Designing a minibinder for a trypanosomatid beta helix protein

The target is a right-handed beta helix domain-containing protein from Trypanosomatidae.

Target sequence: MASRIIVVGNQSGADAPTLTAALACAAPGDTVVVSPGVYEETVHLGVDVTVMSASPADDEAEEGSSGEVVRATVRGPIVVSANARLENMEVHGMVSVRKGHATLERCEIHHGTDGVRAYAGTTVEVRSCRIHDCAAGGDGVYFMSGAAGVVSDTDVYDCRVHGVHVRGSSVALQGNRIRDCTFGIYYEMSASGSCEGNTVEHARRFGIVVADASSPSVTRNSVRECGLLCLYVSSGGTGFCSQNTFDGSVHILSNCPIQLSGNRISGMADVDPADVGEIAAI

Starting binder: MKYKRFDYKNLSKEEYAERLKNFDIDSPESFYIMLYFINQNGIKFPESEVLSDDDKIKELVKSLLDILEK

This is the structural model for those sequences.
Amino acid sequence: MASRIIVVGNQSGADAPTLTAALACAAPGDTVVVSPGVYEETVHLGVDVTVMSASPADDEAEEGSSGEVVRATVRGPIVVSANARLENMEVHGMVSVRKGHATLERCEIHHGTDGVRAYAGTTVEVRSCRIHDCAAGGDGVYFMSGAAGVVSDTDVYDCRVHGVHVRGSSVALQGNRIRDCTFGIYYEMSASGSCEGNTVEHARRFGIVVADASSPSVTRNSVRECGLLCLYVSSGGTGFCSQNTFDGSVHILSNCPIQLSGNRISGMADVDPADVGEIAAI
Amino acid sequence: MKYKRFDYKNLSKEEYAERLKNFDIDSPESFYIMLYFINQNGIKFPESEVLSDDDKIKELVKSLLDILEK
């Protein structure tokens, strides 16, 4: 038997009443289609599946004839230990990826400890999501040491600590909007990857941090309205910082060999002249 | 270049103490001075959990003053 569709819901014709029940019967390659409703459970994605809302994207406006588009909502944690996809779902909880390759697309993830947490050895792709109001851990997206992934076209906001936290890991951050967190994008413990075309706004402390010999490529980002610094580089932070707009202040410690080129800095800049490329006139 | 550098290297022990006694949680300059002092004196750079919590920042400032007053 080829891949099949397993329908979750309480209505007549559904195959299972909960995601947990559906997943107990799922085989690799199956799709779990979740009917509108609230599912209060811990969901374990231990098999290679796609879990998606029943509501097709093309029909969402019509599905909201009462002014409300009702999506499938998981209230509880989602734990991924396989190569799984989560599409067009709302998660009131944290998505943790402990094994495998997870793809999260067009999801809203909020009010968990963190939004998305990627453990060592995993690859996590976050695409076109909204991740917000993460307080107990405080990270929107956290890539732990040895993890990797991509965050693209995603809004991350109102997280207590970091919007995106890259610790000892390598991540591509592309075209995201990160706002209203204490720190926007935080690199530490020899983190790397690319940070390209992102908007970081209203960080309570620092917009972008490059620390602990981390070496990201930071290009064409817009960082503004940060409470203290748009960019802070310390503890041997390195890599490349090019063509960004920092509408605020920048602080790069003298033992940080990060290379700067073509950035616009409108505030105070405390950098070693030897470490500074061209700083555009302001 | 069209910006000016702060020169935190030339502050005396008494000047650091005065600035830390008058630490302003909403002042970028207060933070620059605190972080520079930490770096120059080989003190462990504070965790982001500390820097994200106003009460923990105030506790950190008090501990730095204790170091200065020994």
């Amino acid at each position: 038997m080829a891949s099949r569709i397993i329908v979750v819901g309480n209505q007549s014709g559904a195959d299972a009443p909960t995601l947990t029940a559906a997943l107990a019967c799922a085989a690799p390659g199956d799709t779990v289609v979740v009917s509108p409703g609230v599912y209060e459970e811990t969901v374990h994605l231990g098999v290679d599946v796609t879990v998606m809302s029943a509501s097709p994207a093309d029909d969402e406006a019509e599905e909201g004839s009462s002014g409300e588009v009702v999506r499938a909502t998981v209230r509880g944690p989602i734990v991924v230990s396989a190569n799984a996809r989560l599409e067009n779902m709302e998660v009131h909880g944290m998505v943790s990826v402990r094994k495998g390759h997870a793809t999260l697309e067009r999801c809203e993830i909020h009010h968990g400890t963190d939004g998305v947490r990627a453990y060592a050895g995993t690859t996590v792709e976050v695409r076109s999501c909204r991740i917000h109001d993460c307080a107990a851990g405080g990270d929107g997206v956290y890539f732990m040491s040895g993890a990797a992934g991509v965050v693209s076209d995603t809004d991350v906001y109102d997280c207590r600590v970091h919007g995106v936290h890259v610790r000892g890991s390598s991540v591509a951050l592309q075209g995201n909007r990160i706002r209203d967190c204490t720190f926007g994008i935080y690199y530490e413990m020899s983190a790397s990857g690319s940070c390209e075309g992102n908007t970081v706004e209203h960080a309570r402390r620092f917009g972008i941090v490059v620390a602990d010999a981390s070496s990201p490529s930071v290009t064409r980002n817009s960082v503004r309205e940060c409470g203290l610094l748009c960019l802070y580089v310390s503890s041997g932070g390195t890599g490349f910082c090019s063509q960004n707009t920092f509408d605020g202040s920048v602080h790069i410690l003298s033992n940080c060999p990060i290379q700067l080129s073509g950035n616009r800095i409108s505030g105070m800049a405390d950098v070693d002249p030897a470490d500074v490329g061209e700083i555009a006139a302001i | 270049m069209k910006y000016k550098r702060f020169d935190y290297k030339n502050l005396s022990k008494e000047e650091y103490a005065e600035r830390l006694k008058n630490f302003d949680i909403d002042s970028p300059e207060s933070f620059y001075i605190m972080l520079y002092f930490i770096n120059q004196n080989g003190i462990k750079f504070p965790e982001s959990e500390v820097l994200s919590d106003d009460d923990k920042i105030k506790e950190l400032v008090k501990s730095l003053l204790d170091i200065l007053e020994k």

All structures and binding effects here are computed predictions and should not be taken as measurements.

1. Does predicted binding rise after Tyr3→Val/Asn39→His/Ile67→Val in the starting binder? Yes, it rises. In the binder's opening loop, Tyr3 rests on target Ala269, Val271 and Ile279, and the smaller valine keeps Ala269 and Ile279. In helix 2, His39 retains asparagine's contact with target Leu253 and adds a hydrogen bond to Ser254. Position 67, in helix 4, has no lasting contact either way. The new bond may help, but no substitution can be credited separately. This variant becomes the template, the best design so far, on which the next is built and judged.

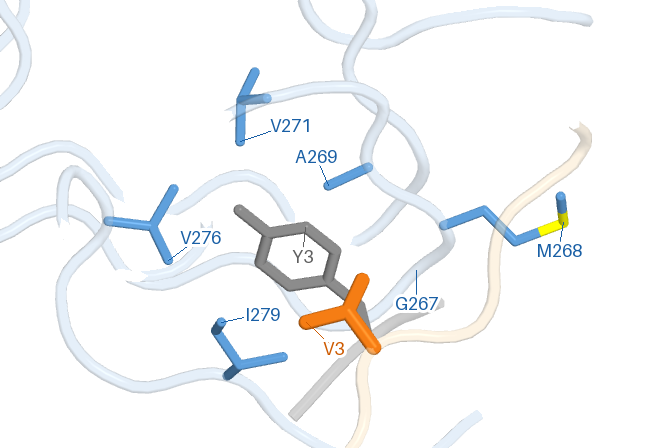
Tyr3→Val near target Ala269, Val271 and Ile279, with the old side chain gray, the new one orange and target residues blue. Here and below, any dashes link polar atoms that lie close in one sampled model; the text follows the consensus of the predictions, so the two can differ.

2. Does Leu51→Trp leave predicted binding better or worse than the template's? Better. Both side chains, in helix 3, lie against target Phe183, and the backbone hydrogen bond to target Arg205 persists. Nearby, binder Ser52 gains a hydrogen bond to target Arg160, while binder Glu49 loses its salt bridge to that arginine. The broad indole ring may cover the aromatic surface more fully, though the contacts alone do not show this. Trp51 is kept.

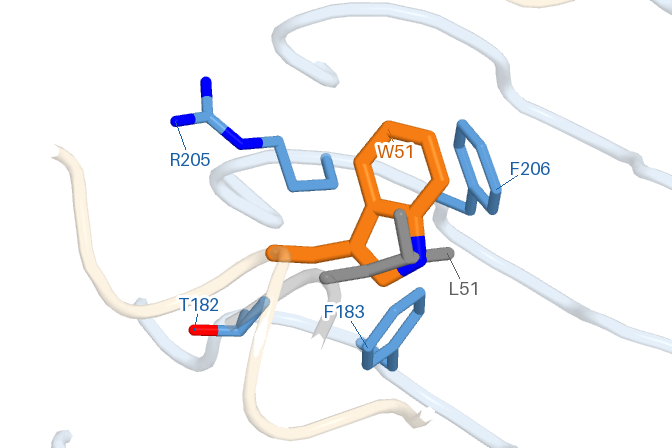
Leu51→Trp with target Thr182, Phe183, Arg205 and Phe206.

3. Is predicted binding better after Val3→Ile/Phe6→Leu/Ser48→Ile, or not? It is far worse, and no reliable bound arrangement emerges. In the template, Val3 touches target Ala269, Phe6 spreads over target Ser249, His251, Met268 and Asp270, and Ser48 in helix 3 hydrogen-bonds to target His162. Leucine lacks the flat ring, and isoleucine at 48 replaces a small hydroxyl-bearing side chain with a bulkier one that cannot make that bond. Either could be costly. The template stands.

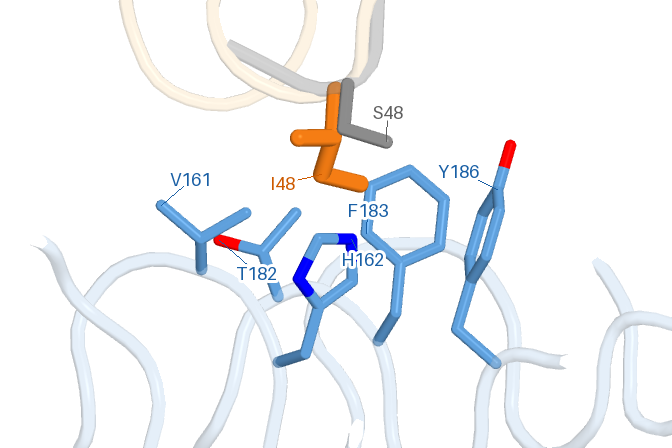
Ser48→Ile, laid onto the template's pose, near target His162, Phe183 and Tyr186.

4. Does Arg19→Lys send predicted binding up, down or leave it flat? Down. This position in helix 1 has no persistent contact with the target as either residue, and the positive charge is conserved. Binder Tyr32 does lose its packing against target Leu228, so the effect may pass through the binder's fold, but the contacts give no direct explanation. Arg19 stays.

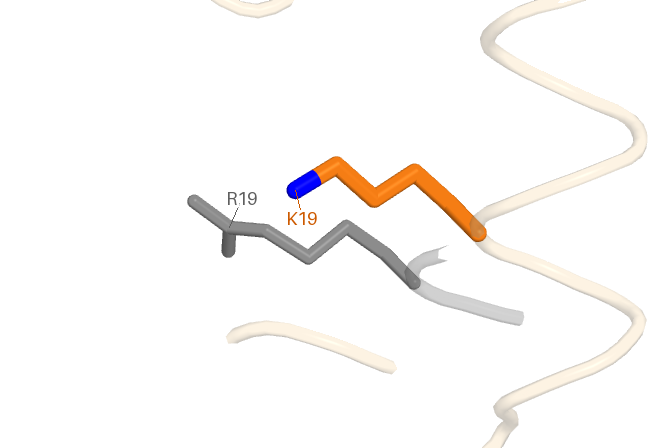
Arg19→Lys, with no target residue close enough to be drawn.

5. Is Lys4→Arg/Phe6→Leu/Phe45→Leu a predicted gain, a loss or neutral for binding? A large loss, with no dependable placement on the target. In the template, Lys4 leans on target Met268 and pairs backbone to backbone with Ala269, a bond arginine could also make. Phe6 covers the surface around that methionine, and Phe45, in a later loop, meets target Tyr232. Removing both aromatic rings seems the likelier cause, although neither is tested alone. The variant is dropped.

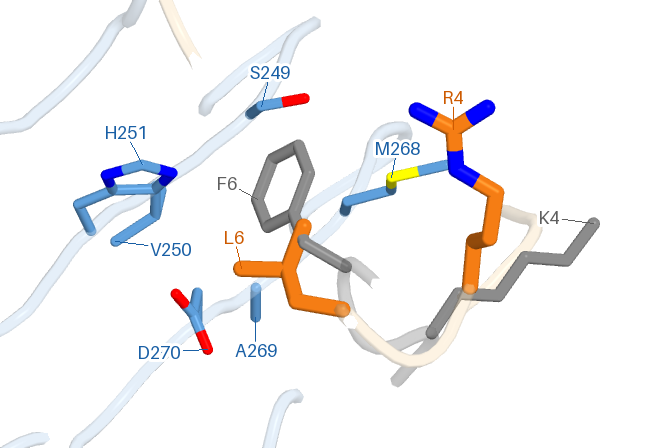
Phe6→Leu/Lys4→Arg, laid onto the template's pose, near target His251, Met268, Ala269 and Asp270.

6. Is it true or false that the Asp7→Asn variant and the template are predicted to bind about equally? False; the variant is predicted to bind better. Neither residue at this loop position holds a steady contact, though binder Trp51 now also reaches target Phe206. Removing a negative charge might ease repulsion from target Asp270, which neighboring Phe6 touches, but that is conjecture. Asn7 joins the template.

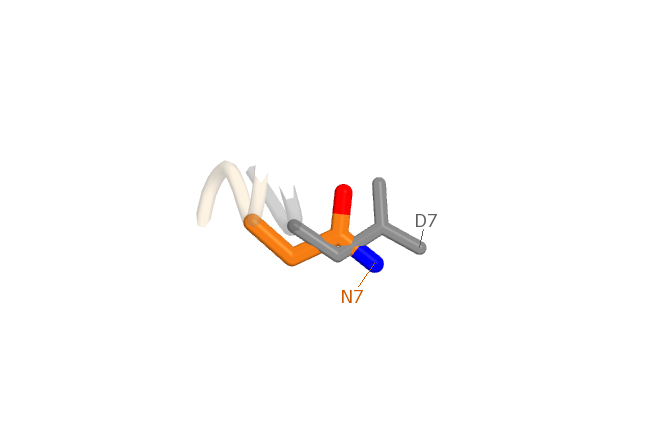
Asp7→Asn, with no target residue near enough to appear.

7. Does predicted binding rise after Lys9→Arg/Phe31→Trp? No, it falls sharply, and the complex cannot be placed with confidence. The template's loop residue Lys9 forms a salt bridge with target Asp270, while Phe31 in helix 2 fits against target Arg205 and Leu228. Arginine preserves the charge, so crowding by the larger tryptophan is a plausible cause, though the two are not separated. Neither is kept.

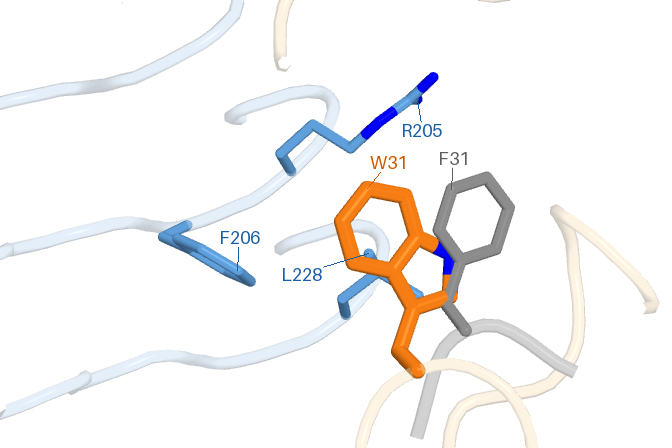
Phe31→Trp beside target Arg205, Phe206 and Leu228.

8. Does Arg5→Phe/Tyr32→Ile/Trp51→Leu make predicted binding better or worse? Much worse, and the binder shifts on the target. Loop residue Arg5 hydrogen-bonds to the backbone of target Val271, whereas phenylalanine only grazes that region. In helix 2, Ile32 keeps target Leu229 and picks up His251, but loses tyrosine's packing and hydrogen bond with Leu228. Leu51 retains its backbone bond while giving up packing on target Phe183, Arg205 and Phe206. With several parts of the interface altered, blame cannot be assigned. The template is unchanged.

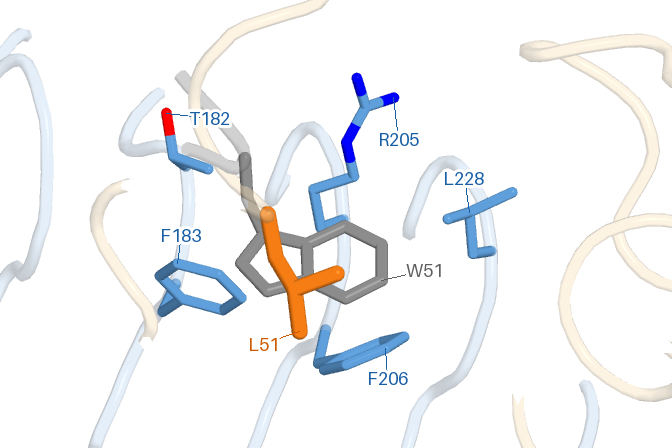
Trp51→Leu with target Phe183, Arg205, Phe206 and Leu228.

9. Is predicted binding better after Tyr36→Thr/Asn41→Lys, or not? It is much worse, with no trustworthy bound structure. Both positions lie in helix 2. The template's Tyr36 presses against target His251 and Asp270 and hydrogen-bonds to the aspartate, while Asn41 has no stable partner on the target. Threonine also has a hydroxyl but is probably too short to span that gap, although the added lysine could contribute to the loss. Both are discarded.

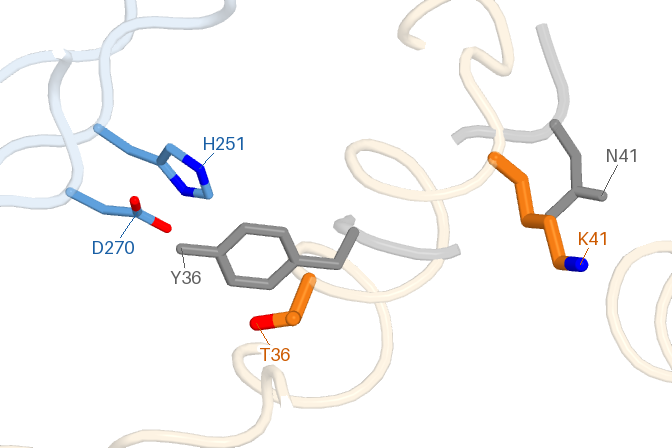
Tyr36→Thr/Asn41→Lys with target His251 and Asp270.

10. Which way does Tyr32→Ile move predicted binding: up, down or neither? Far down, leaving no convincing bound position. In the template, the tyrosine ring lies on target Leu228 and Leu229, and the residue hydrogen-bonds to the backbone of Leu228. Isoleucine is hydrophobic but shorter, branched and without a hydroxyl, so this site appears to need more than an oily side chain. This substitution by itself could account for the result of variant 8. Tyr32 remains.

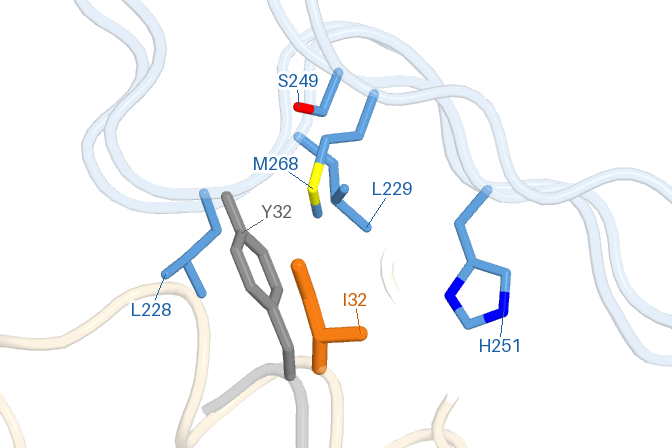
Tyr32→Ile near target Leu228, Leu229 and His251.

11. Does Phe6→Met/Lys9→Val/Glu49→Ser count as a gain, a loss or neutral for predicted binding? A heavy loss. Met6 still touches target Met268 and Asp270 but lets go of Ser249 and Ala269. Val9 forfeits the salt bridge to Asp270. In helix 3, the template's Glu49 is again paired with target Arg160, which serine merely brushes. Binder Phe45 and Trp51 also come away from target Phe206. Lost charge pairing and thinner packing may both matter. The template stands.

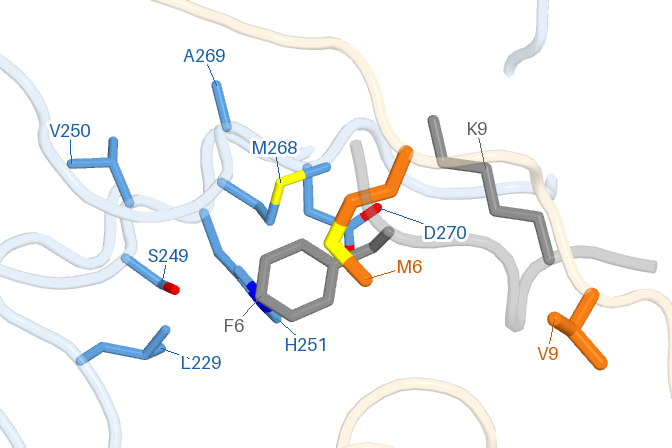
Phe6→Met/Lys9→Val near target Ser249, Met268, Ala269 and Asp270.

12. True or false: does Arg5→Phe/Leu35→Met leave predicted binding about equal to the template's? False; it is predicted to improve. Phe5 trades arginine's hydrogen bond to the target Val271 backbone for packing on Ala269 and Val276, nonpolar partners suited to its ring. In helix 2, the flexible Met35 keeps target Phe206 and adds Tyr232, and binder Trp51 gains target Leu228. Phe5 also appeared in variant 8, so its value may depend on the binder staying in place. Both substitutions are carried forward, their separate shares unknown.

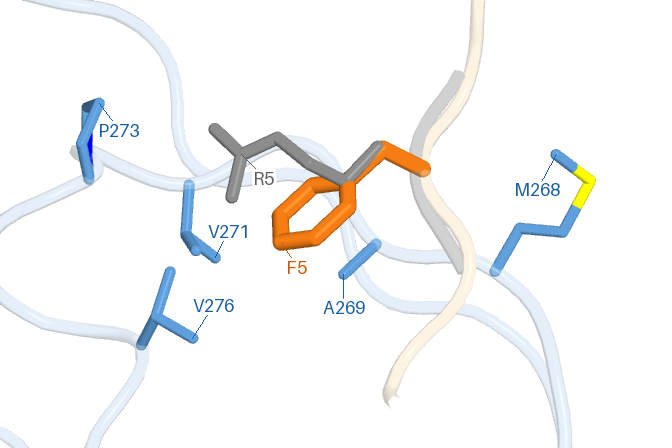
Arg5→Phe near target Ala269, Val271, Pro273 and Val276.

13. Does predicted binding rise after Tyr32→Ile/Met35→Leu? No, it falls steeply. Ile32 holds on to target Leu229 but loses both the packing and the hydrogen bond with Leu228. Leu35 touches target Phe206 and Tyr232, just as methionine does. The opening loop also slips, with binder Val3 leaving target Ile265 and Ala281, and binder Phe5 leaving Val276. Given variant 10, position 32 is the likelier source. The variant is set aside.

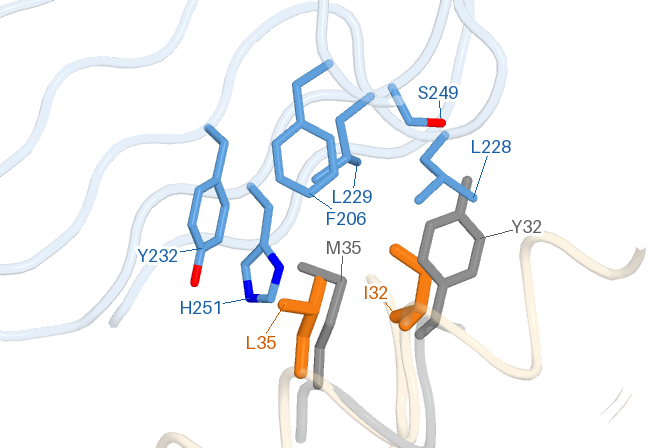
Met35→Leu/Tyr32→Ile with target Phe206, Leu228, Leu229 and Tyr232.

14. Is the binder predicted to hold the target better or worse with Lys4→Arg/Tyr32→Ile? Far worse, and its placement becomes uncertain. The template's Lys4 now engages only through its backbone bond to target Ala269, which arginine should be able to preserve. Removing Tyr32 from target Leu228 and Leu229 is probably explanation enough, so little is learned about Arg4. Neither is adopted.

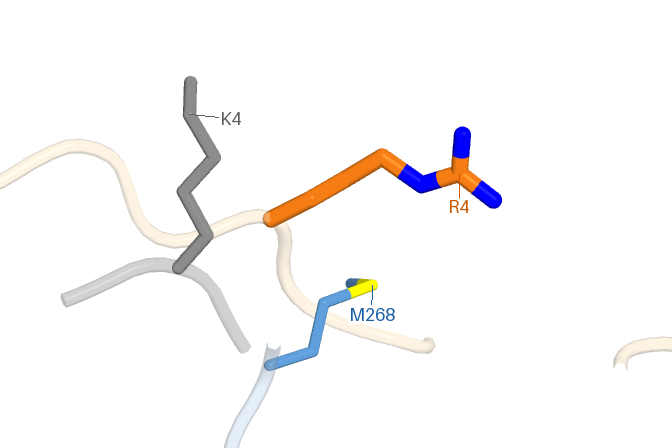
Lys4→Arg, laid onto the template's pose, beside target Met268.

15. Is predicted binding better after Tyr8→Ala/Met35→Leu/Lys62→Gln, or not? It is far worse, with no well-defined complex. In the template, neither loop residue Tyr8 nor Lys62 in helix 4 keeps contact with the target, and Met35 sits on target Phe206 and Tyr232. Earlier templates accommodated Leu35, so the contacts do not readily explain a loss this large. Tyr8 may support the binder's own loop in a way alanine cannot. The template is retained.

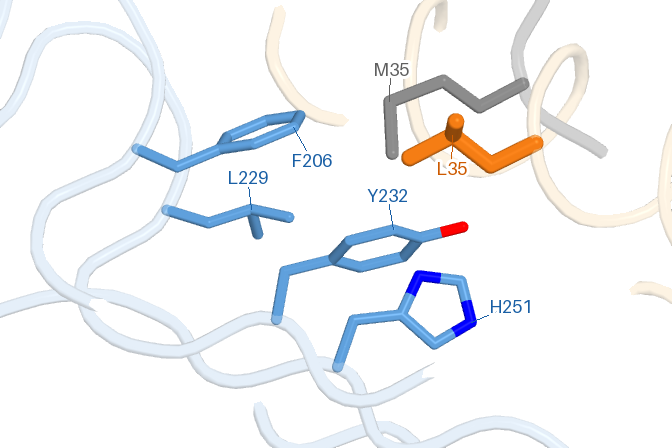
Met35→Leu near target Phe206, Leu229 and Tyr232.

16. Does predicted binding go up, go down or stay flat with Tyr32→Ile/Tyr36→Thr? It goes far down, and no credible bound arrangement is found. These tyrosines sit one turn apart in helix 2, linking it to the target Leu228 backbone and to Asp270. Both replacements are shorter and beta-branched, a shape less favorable in helices. Since Ile32 was already damaging alone, the cost of Thr36 remains unresolved. Both tyrosines stay.

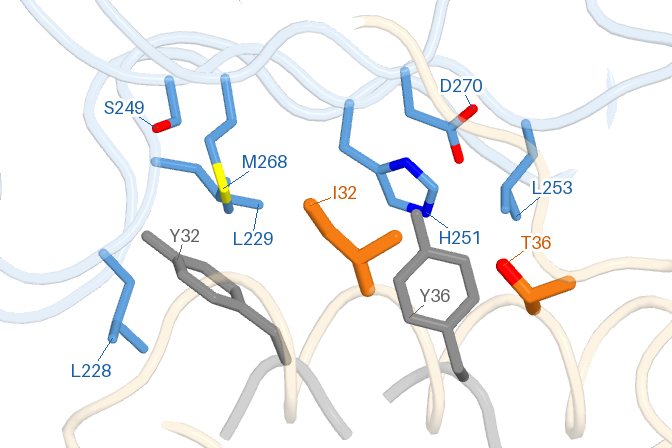
Tyr32→Ile/Tyr36→Thr with target Leu228, Leu229, His251 and Asp270.

17. Is Lys2→Arg/Val3→Ala/Phe5→Met a gain, a loss or neutral in predicted binding? A large loss, without a reliable position on the target. In the template's opening loop, Lys2 hardly reaches target Ala281, Val3 nestles among target Ile265, Ile279, Ala280 and Ala281, and Phe5 covers Ala269 and Val276. Alanine offers less nonpolar surface and methionine lacks a rigid ring, so together they may loosen this end of the binder. The variant is not kept.

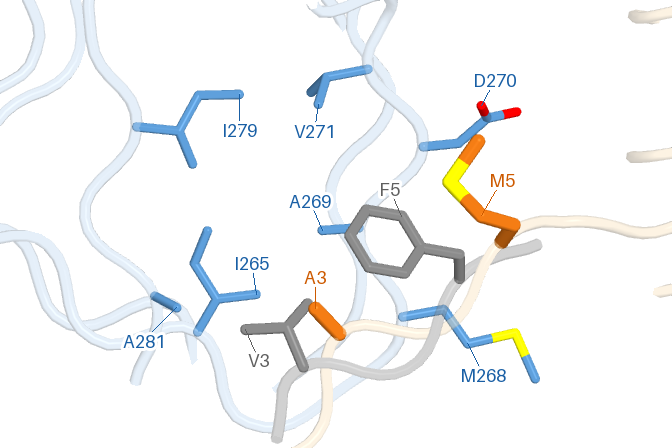
Val3→Ala/Phe5→Met near target Ile265, Ala269, Ile279 and Ala281.

The best design overall is variant 12, which carries Tyr3→Val/Arg5→Phe/Asp7→Asn/Leu35→Met/Asn39→His/Leu51→Trp/Ile67→Val. It is predicted to bind far better than the starting binder, with a confidently modelled interface.

Final binder: MKVKFFNYKNLSKEEYAERLKNFDIDSPESFYIMMYFIHQNGIKFPESEVWSDDDKIKELVKSLLDVLEK

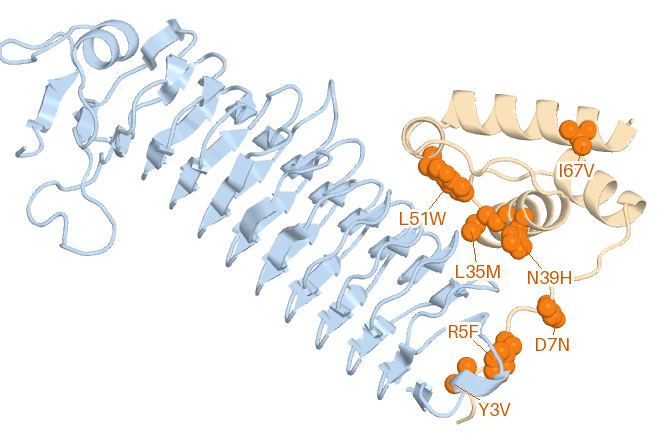
The whole final complex, with the target pale blue, the binder pale orange and side chains that differ from the start as orange spheres.

The predictions favor a binder whose opening loop pairs with the target's Ala269 backbone through positions 4 and 6. Around that pairing, they favor valine at 3 against target Ile265 and Ile279, phenylalanine at 5 on Val276, phenylalanine at 6 over Ser249 and Met268, and a positive side chain at 9 for Asp270.

In helix 2, the clearest preference is for tyrosine at 32, which both packs on target Leu228 and bonds to its backbone. Binder Phe31 on target Arg205, Met35 on Phe206 and Tyr232, Tyr36 on His251 and Asp270, and His39 on Leu253 complete this face, though none is tested alone.

Further along, the predictions favor phenylalanine at 45 against target Tyr232, a small polar residue at 48 for His162, and tryptophan over leucine at 51, among Phe183, Arg205, Phe206 and Leu228. Binder Ser52 and Asp54 supply polar partners for target Arg160 and Arg205.

The predictions weigh most firmly against isoleucine at 32. They also discourage shrinking the other interface aromatics, enlarging positions 31 or 48, and removing salt bridges, although that evidence comes from combined substitutions. Positions without target contacts deserve care too, since the predictions prefer asparagine to aspartate at 7 and arginine to lysine at 19.